User: The target is a T6SS transcription factor RovC-like DNA binding domain-containing protein from Alphaproteobacteria: MEDGHMAKLDPEIADEVSWADEITSYDEDHFITYLRLLDAEAEGADWREVARIVLHRDSDAEPDRARRCWEAHMKRARWMTEHGYRHLLNAARDD

The starting binder is this nanobody: QVQLVESGGGSVQAGGSLRLSCAASGVIDFIFLMGWFRQAPGKQREFVAAIFSTYTPSYYADSVKGRFTITRDNAKNTMYLQMDSLKPEDTAVYYCNAIRVGDGGSLEHYWGQGTQVTVSS

The predicted pose of the binder on its target:
Amino acid sequence: MEDGHMAKLDPEIADEVSWADEITSYDEDHFITYLRLLDAEAEGADWREVARIVLHRDSDAEPDRARRCWEAHMKRARWMTEHGYRHLLNAARDD
Amino acid sequence: QVQLVESGGGSVQAGGSLRLSCAASGVIDFIFLMGWFRQAPGKQREFVAAIFSTYTPSYYADSVKGRFTITRDNAKNTMYLQMDSLKPEDTAVYYCNAIRVGDGGSLEHYWGQGTQVTVSS
Repeated sequence: MEDGHMAKLDPEIADEVSWADEITSYDEDHFITYLRLLDAEAEGADWREVARIVLHRDSDAEPDRARRCWEAHMKRARWMTEHGYRHLLNAARDD
Repeated sequence: QVQLVESGGGSVQAGGSLRLSCAASGVIDFIFLMGWFRQAPGKQREFVAAIFSTYTPSYYADSVKGRFTITRDNAKNTMYLQMDSLKPEDTAVYYCNAIRVGDGGSLEHYWGQGTQVTVSS
């Protein structure tokens, strides 16, 4: 078992995602978050449940905060499938 | 650790078809992305196609769009590349690649040993 990396399977979630046209350090810590969001969307999951379970935002108590958090991360996750893959594949090519 | 084994390569006349397979085994949870690269003699390895999952769109190099189709069968942990309308310039060793998200969120990159595709005019 390497050092403490198990914590990044359930990383701390920011309310917003700083946008860049390249993969950020936040993205590197949240690839599994993005994968879970994309899988939930494909299954038709309710965004309120997704925000609670995946993003740890109480969509009943703080619906506006939870909605913004969900939207920010969904937008970033979709960018990963549409544009970010080239950065990941270029890194693999250098190996 | 992930092991990738390509198969399906061979020789074919221009205009023909081949289907490549890439079987993944080992610690295959959280494979985020799979793809195909190719390398012709004396040239740099180049991107061919990639797929995130059965639920997301696939991506292709411009030189193969409309002729190649990548698919992924997660139940069999296998990725496929259907290559139609093959041209001599498609001649290369084709490599399977996988990117796995490790426990700490780090990207782990894995390569197969390659399978030869030869297209004669």

Where is the site?

Advisor: It is mostly helical, spanning parts of target E28 to D39 and M80 to D94, plus loop residues near both ends. Numbering is sequential along each chain, not an antibody scheme. All structures and outcomes here are computed, so they predict binding without measuring it.

User: What do L33V in CDR1 and G104S in CDR3 do?

Advisor: Predicted affinity is about unchanged, and the start remains the current lead. Neither design has a reliable pose, so contacts cannot be compared.

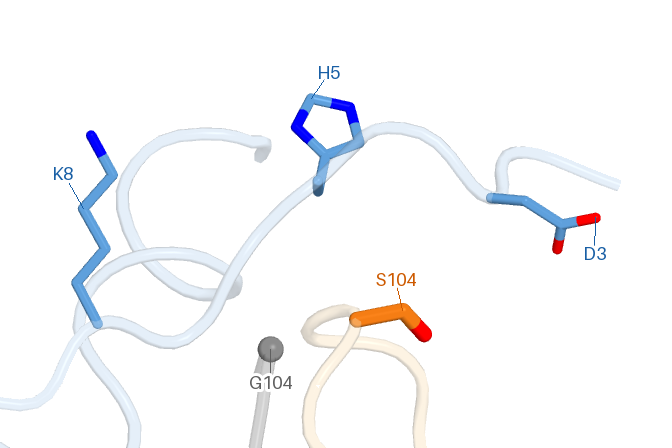
G104S is shown with target D3, H5 and K8, with the old side chain gray, the new one orange and target residues blue. Here and below, any dashes link polar atoms that lie close in one sampled model; the text counts only contacts that most of the models share.

User: And L33R with F52L in CDR2?

Advisor: This candidate ranks worse and is dropped. It adds a charge and removes an aromatic ring, but with the pose uncertain, the cause is unclear.

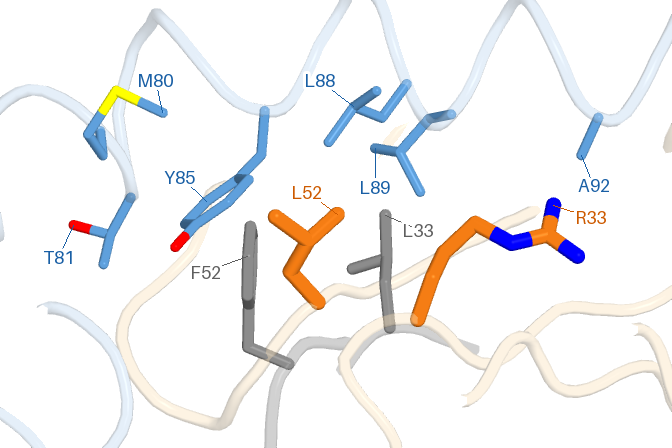
L33R and F52L appear with target M80, T81, Y85, L88, L89 and A92.

User: What about V101H and G105N in CDR3?

Advisor: The pair is predicted to weaken binding, so the start stays. Both residues become larger and more polar, with no dependable pose to explain the result.

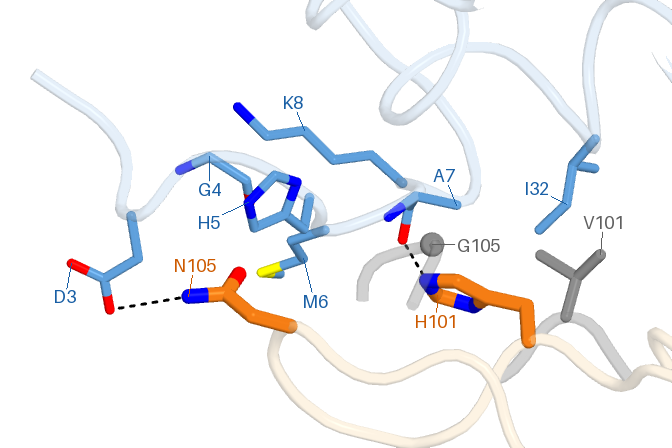
V101H and G105N are drawn with target D3 through K8 and I32.

User: How do Y55R and Y59V in CDR2 fare?

Advisor: They score level with the start and are not kept. Two aromatic rings go, and the binder's placement remains unresolved.

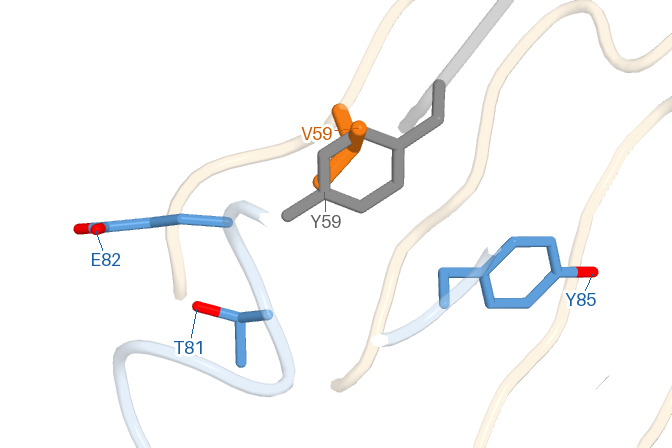
Y59V is shown with target T81, E82 and Y85.

User: And F52W with P57G, both in CDR2?

Advisor: The ranking hardly moves, so the start holds. A larger ring and a more flexible backbone still give no convincing pose.

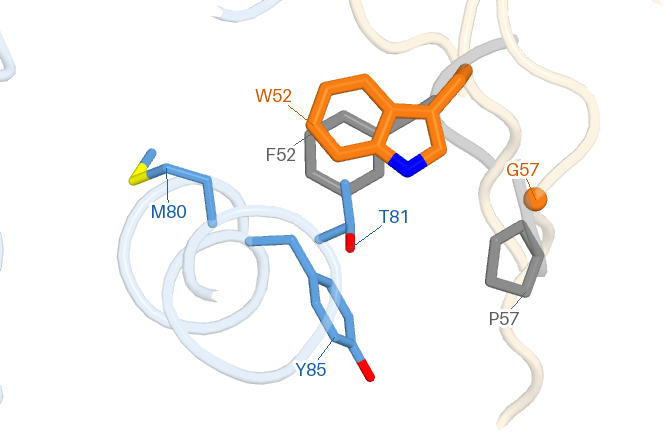
F52W and P57G appear with target M80, T81 and Y85.

User: What about F52W with I99Q in CDR3?

Advisor: Predicted affinity rises, and this becomes the current lead. A defined pose emerges, with binder W52 against target M80, T81, Y85 and L88. Binder Q99 touches target L88 and hydrogen-bonds to its backbone, which an isoleucine side chain cannot do. The broad indole plausibly suits this largely nonpolar patch, but it brought no gain alongside P57G, so it cannot take sole credit.

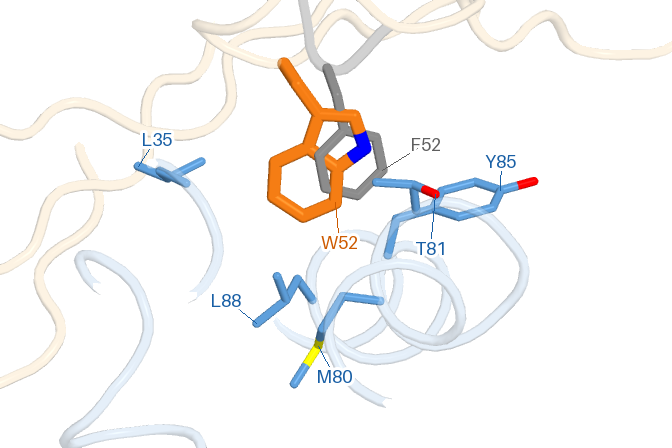
F52W is drawn with target L35, M80, T81, Y85 and L88.

User: What do F32M in CDR1 and L107I in CDR3 do?

Advisor: The candidate scores above the current lead and replaces it. Binder residue 32 still meets target F31, L35 and L88, and residue 107 still meets target F31. Binder framework F37 gains contact with target A92. Both mutations reshape hydrophobic side chains, so the fit may be subtly better.

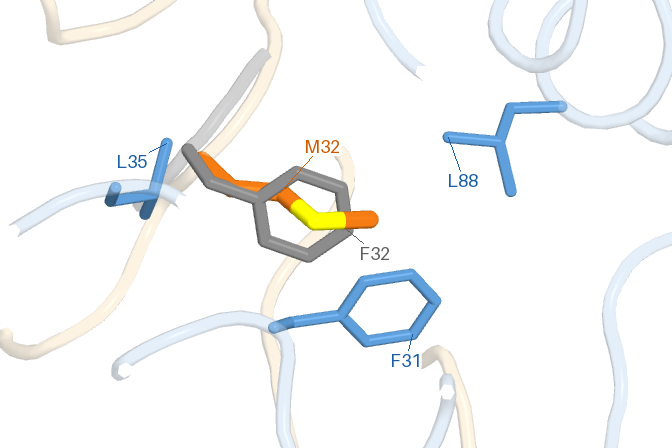
F32M is shown with target F31, L35 and L88.

User: And Y55I in CDR2?

Advisor: Predicted affinity rises sharply, making this the current lead. The tyrosine touched target A42, whereas isoleucine nestles against target L35, L38 and D39. A compact, branched hydrocarbon probably fits those leucines better than a long phenolic ring. Binder W52 trades target Y85 for L35, and binder R45 and W111 gain hydrogen bonds to target D95, although binder L33 and F37 leave target L89.

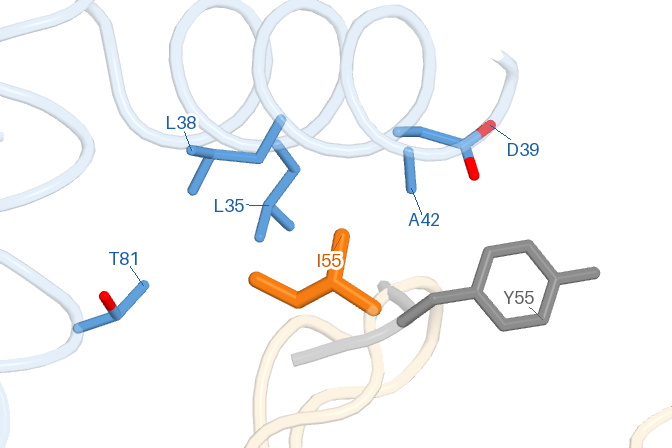
Y55I appears with target L35, L38, D39, A42 and T81.

User: What about Q99I and D103Y in CDR3?

Advisor: This ranks far worse and is discarded. Binder I99 touches target L88 and L89 but loses the hydrogen bond to L88's backbone. Residue 103 goes from grazing target K8 to lying against H5 and L9. Binder F37, R45 and W52 each lose a contact too. The missing glutamine bond may matter, though either mutation could be responsible.

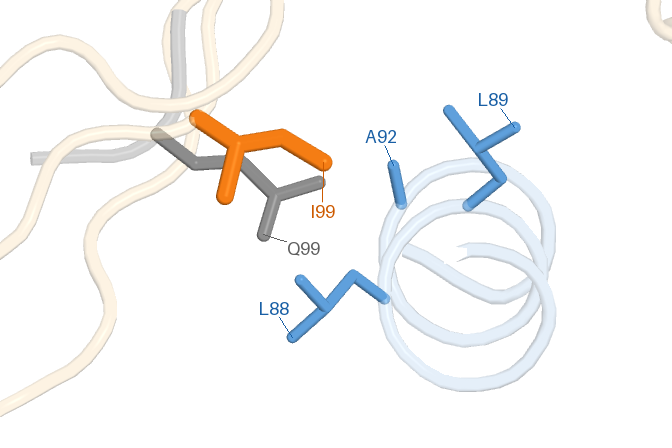
Q99I is drawn with target L88, L89 and A92.

User: And V101I with G104F, also in CDR3?

Advisor: The pair is predicted to weaken binding greatly, so the current lead stays. Binder residue 101 keeps target F31 and I32. Residue 104, previously just brushing target K8, now rests on H5 and M6 and makes a backbone hydrogen bond with H5. However, binder R45 loses its bonds to the backbone of target R93 and D95. The added bulk may shift the binder at their expense.

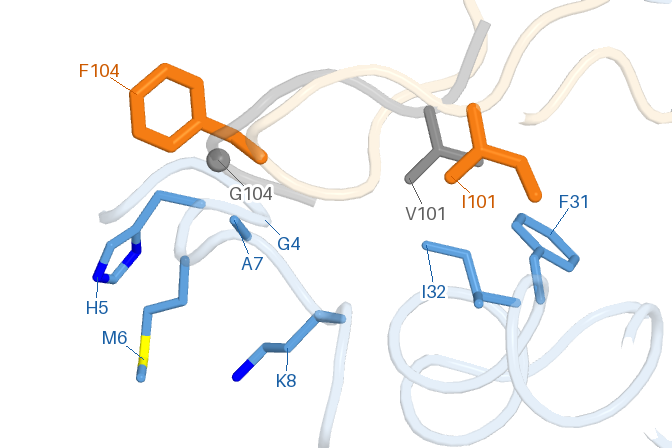
V101I and G104F are shown with target G4 through K8, F31 and I32.

User: How does I31L in CDR1 fare?

Advisor: Predicted affinity falls, and the mutation is dropped. Neither side chain touches the target consistently, so the effect is probably indirect, through loop shape. Binder M32 and L33 gain contacts, but binder I55 loses target L35, and binder R45 and W111 lose their bonds to target D95.

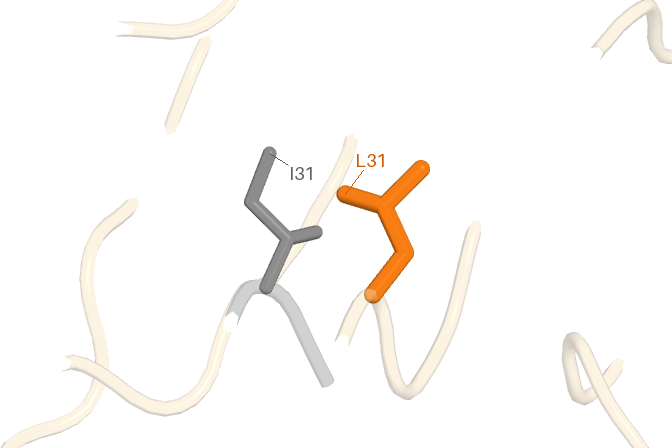
I31L is shown with no target residue near enough to draw.

User: What about the reversion I107L?

Advisor: It scores below the current lead, so isoleucine stays. Both isomers lie against target F31, and the contacts do not explain the difference. Still, this single mutation shows a predicted preference for isoleucine here.

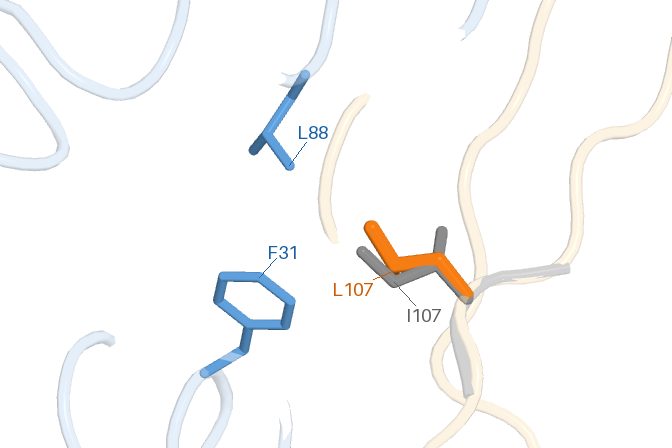
I107L appears with target F31 and L88.

User: And M32F with S53T in CDR2?

Advisor: This candidate ranks better and becomes the current lead. Binder residue 32 keeps target F31 and L88, while residue 53 still only skims target L35. Binder W52 regains target Y85 and binder I107 reaches target E28, while binder F30 and V101 lose target I32, and V101 also leaves F31. Neither mutation is isolated, but phenylalanine's return suggests methionine was not essential to the earlier gain.

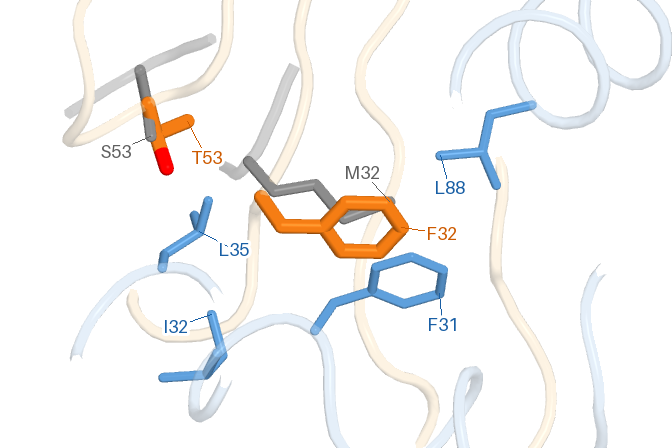
M32F and S53T are drawn with target F31, I32, L35 and L88.

User: What do I55Y and I107L do together?

Advisor: Predicted affinity falls steeply, and the current lead stands. Binder residue 55 gives up target L35, L38 and D39 with no lasting replacement. Residue 107 keeps target F31 but loses E28. This agrees with the single mutations, which favored isoleucine at both positions.

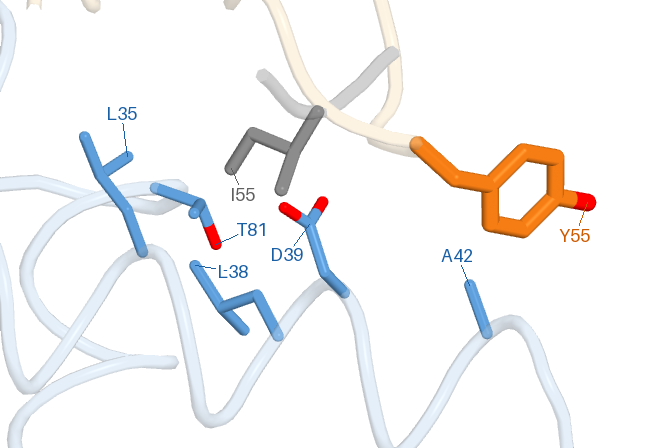
I55Y is shown with target L35, L38, D39, A42 and T81.

User: What about Y59R in CDR2 and G105D in CDR3?

Advisor: The candidate scores far below the current lead and is set aside, with no reliable pose left. Binder Y59 had lain against target Y85 and hydrogen-bonded to the backbone of T81. Binder G105 sat beside target E28 and D29, where aspartate might be repelled. Either mutation could account for the drop.

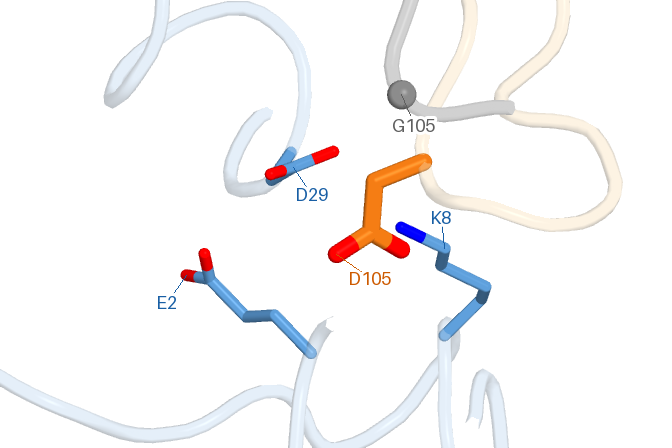
G105D, overlaid on the earlier design's pose, appears with target E2, K8 and D29.

User: And I55R?

Advisor: It ranks much worse, so I55 stays. Arginine forms a salt bridge with target D39 but gives up the packing on L35 and L38. Binder F30 and T56 pick up target H5 and L38, respectively. An exposed charge pair apparently cannot replace the snug nonpolar fit.

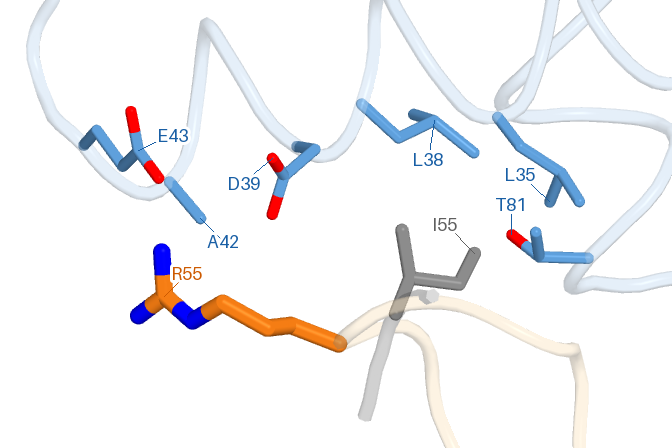
I55R is drawn with target L35, L38, D39, A42, E43 and T81.

User: How about L33P in CDR1 with P57A in CDR2?

Advisor: They are predicted to weaken binding markedly and are not kept. The pose becomes uncertain. Binder L33 had touched target L88, while binder P57 had no regular partner. Moving prolines could distort either loop, so the cause is unresolved.

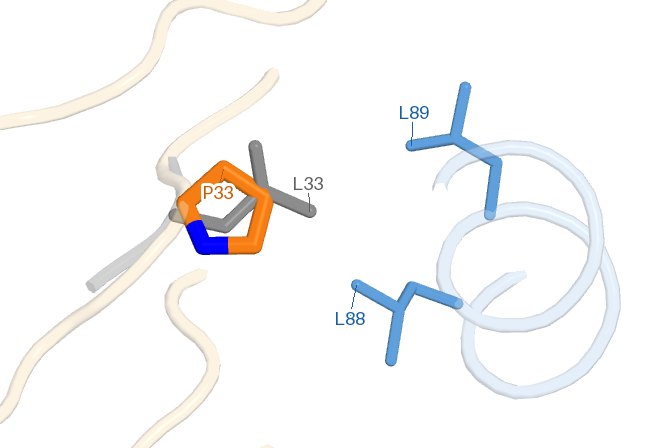
L33P, overlaid on the earlier design's pose, is shown with target L88 and L89.

User: Which design is best overall?

Advisor: It carries F52W, S53T, Y55I, I99Q and L107I, and ranks far above the start, with a confidently predicted interface: QVQLVESGGGSVQAGGSLRLSCAASGVIDFIFLMGWFRQAPGKQREFVAAIWTTITPSYYADSVKGRFTITRDNAKNTMYLQMDSLKPEDTAVYYCNAQRVGDGGSIEHYWGQGTQVTVSS

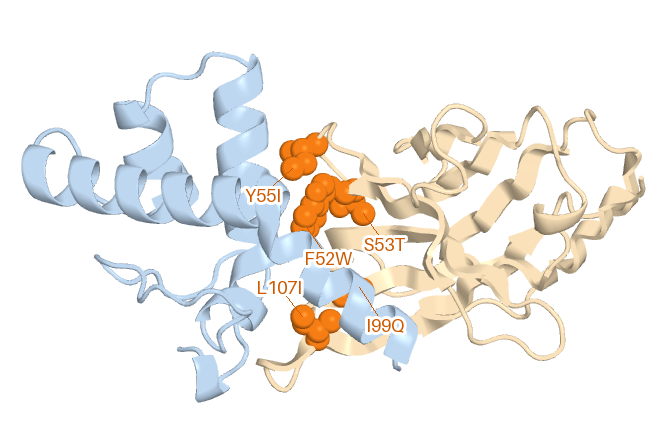
The final complex shows the target in pale blue, the binder in pale orange and side chains differing from the start as orange spheres.

User: What does this target want from a binder?

Advisor: The predictions favor hydrophobic packing on its helices, supported by hydrogen bonds to its backbone. The clearest preference is compact isoleucine at binder 55, against target L35, L38 and D39, followed by isoleucine at binder 107, against target F31.

Other support comes from combined mutations and the modelled pose. A broad aromatic at binder 52 covers target L35, M80, T81, Y85 and L88, and nonpolar binder F32 and L33 also meet L88. Binder Q99 and Y59 bond to the backbone of target L88 and T81, respectively. In the binder framework, F37, R45, F47 and W111 hold the target's end, from L89 to D95.

The predictions argue against tyrosine or arginine at binder 55 and leucine at binder 31 or 107. More tentatively, they disfavor bulky aromatics at binder 103 or 104, proline at binder 33, and an acidic residue facing target E28 and D29.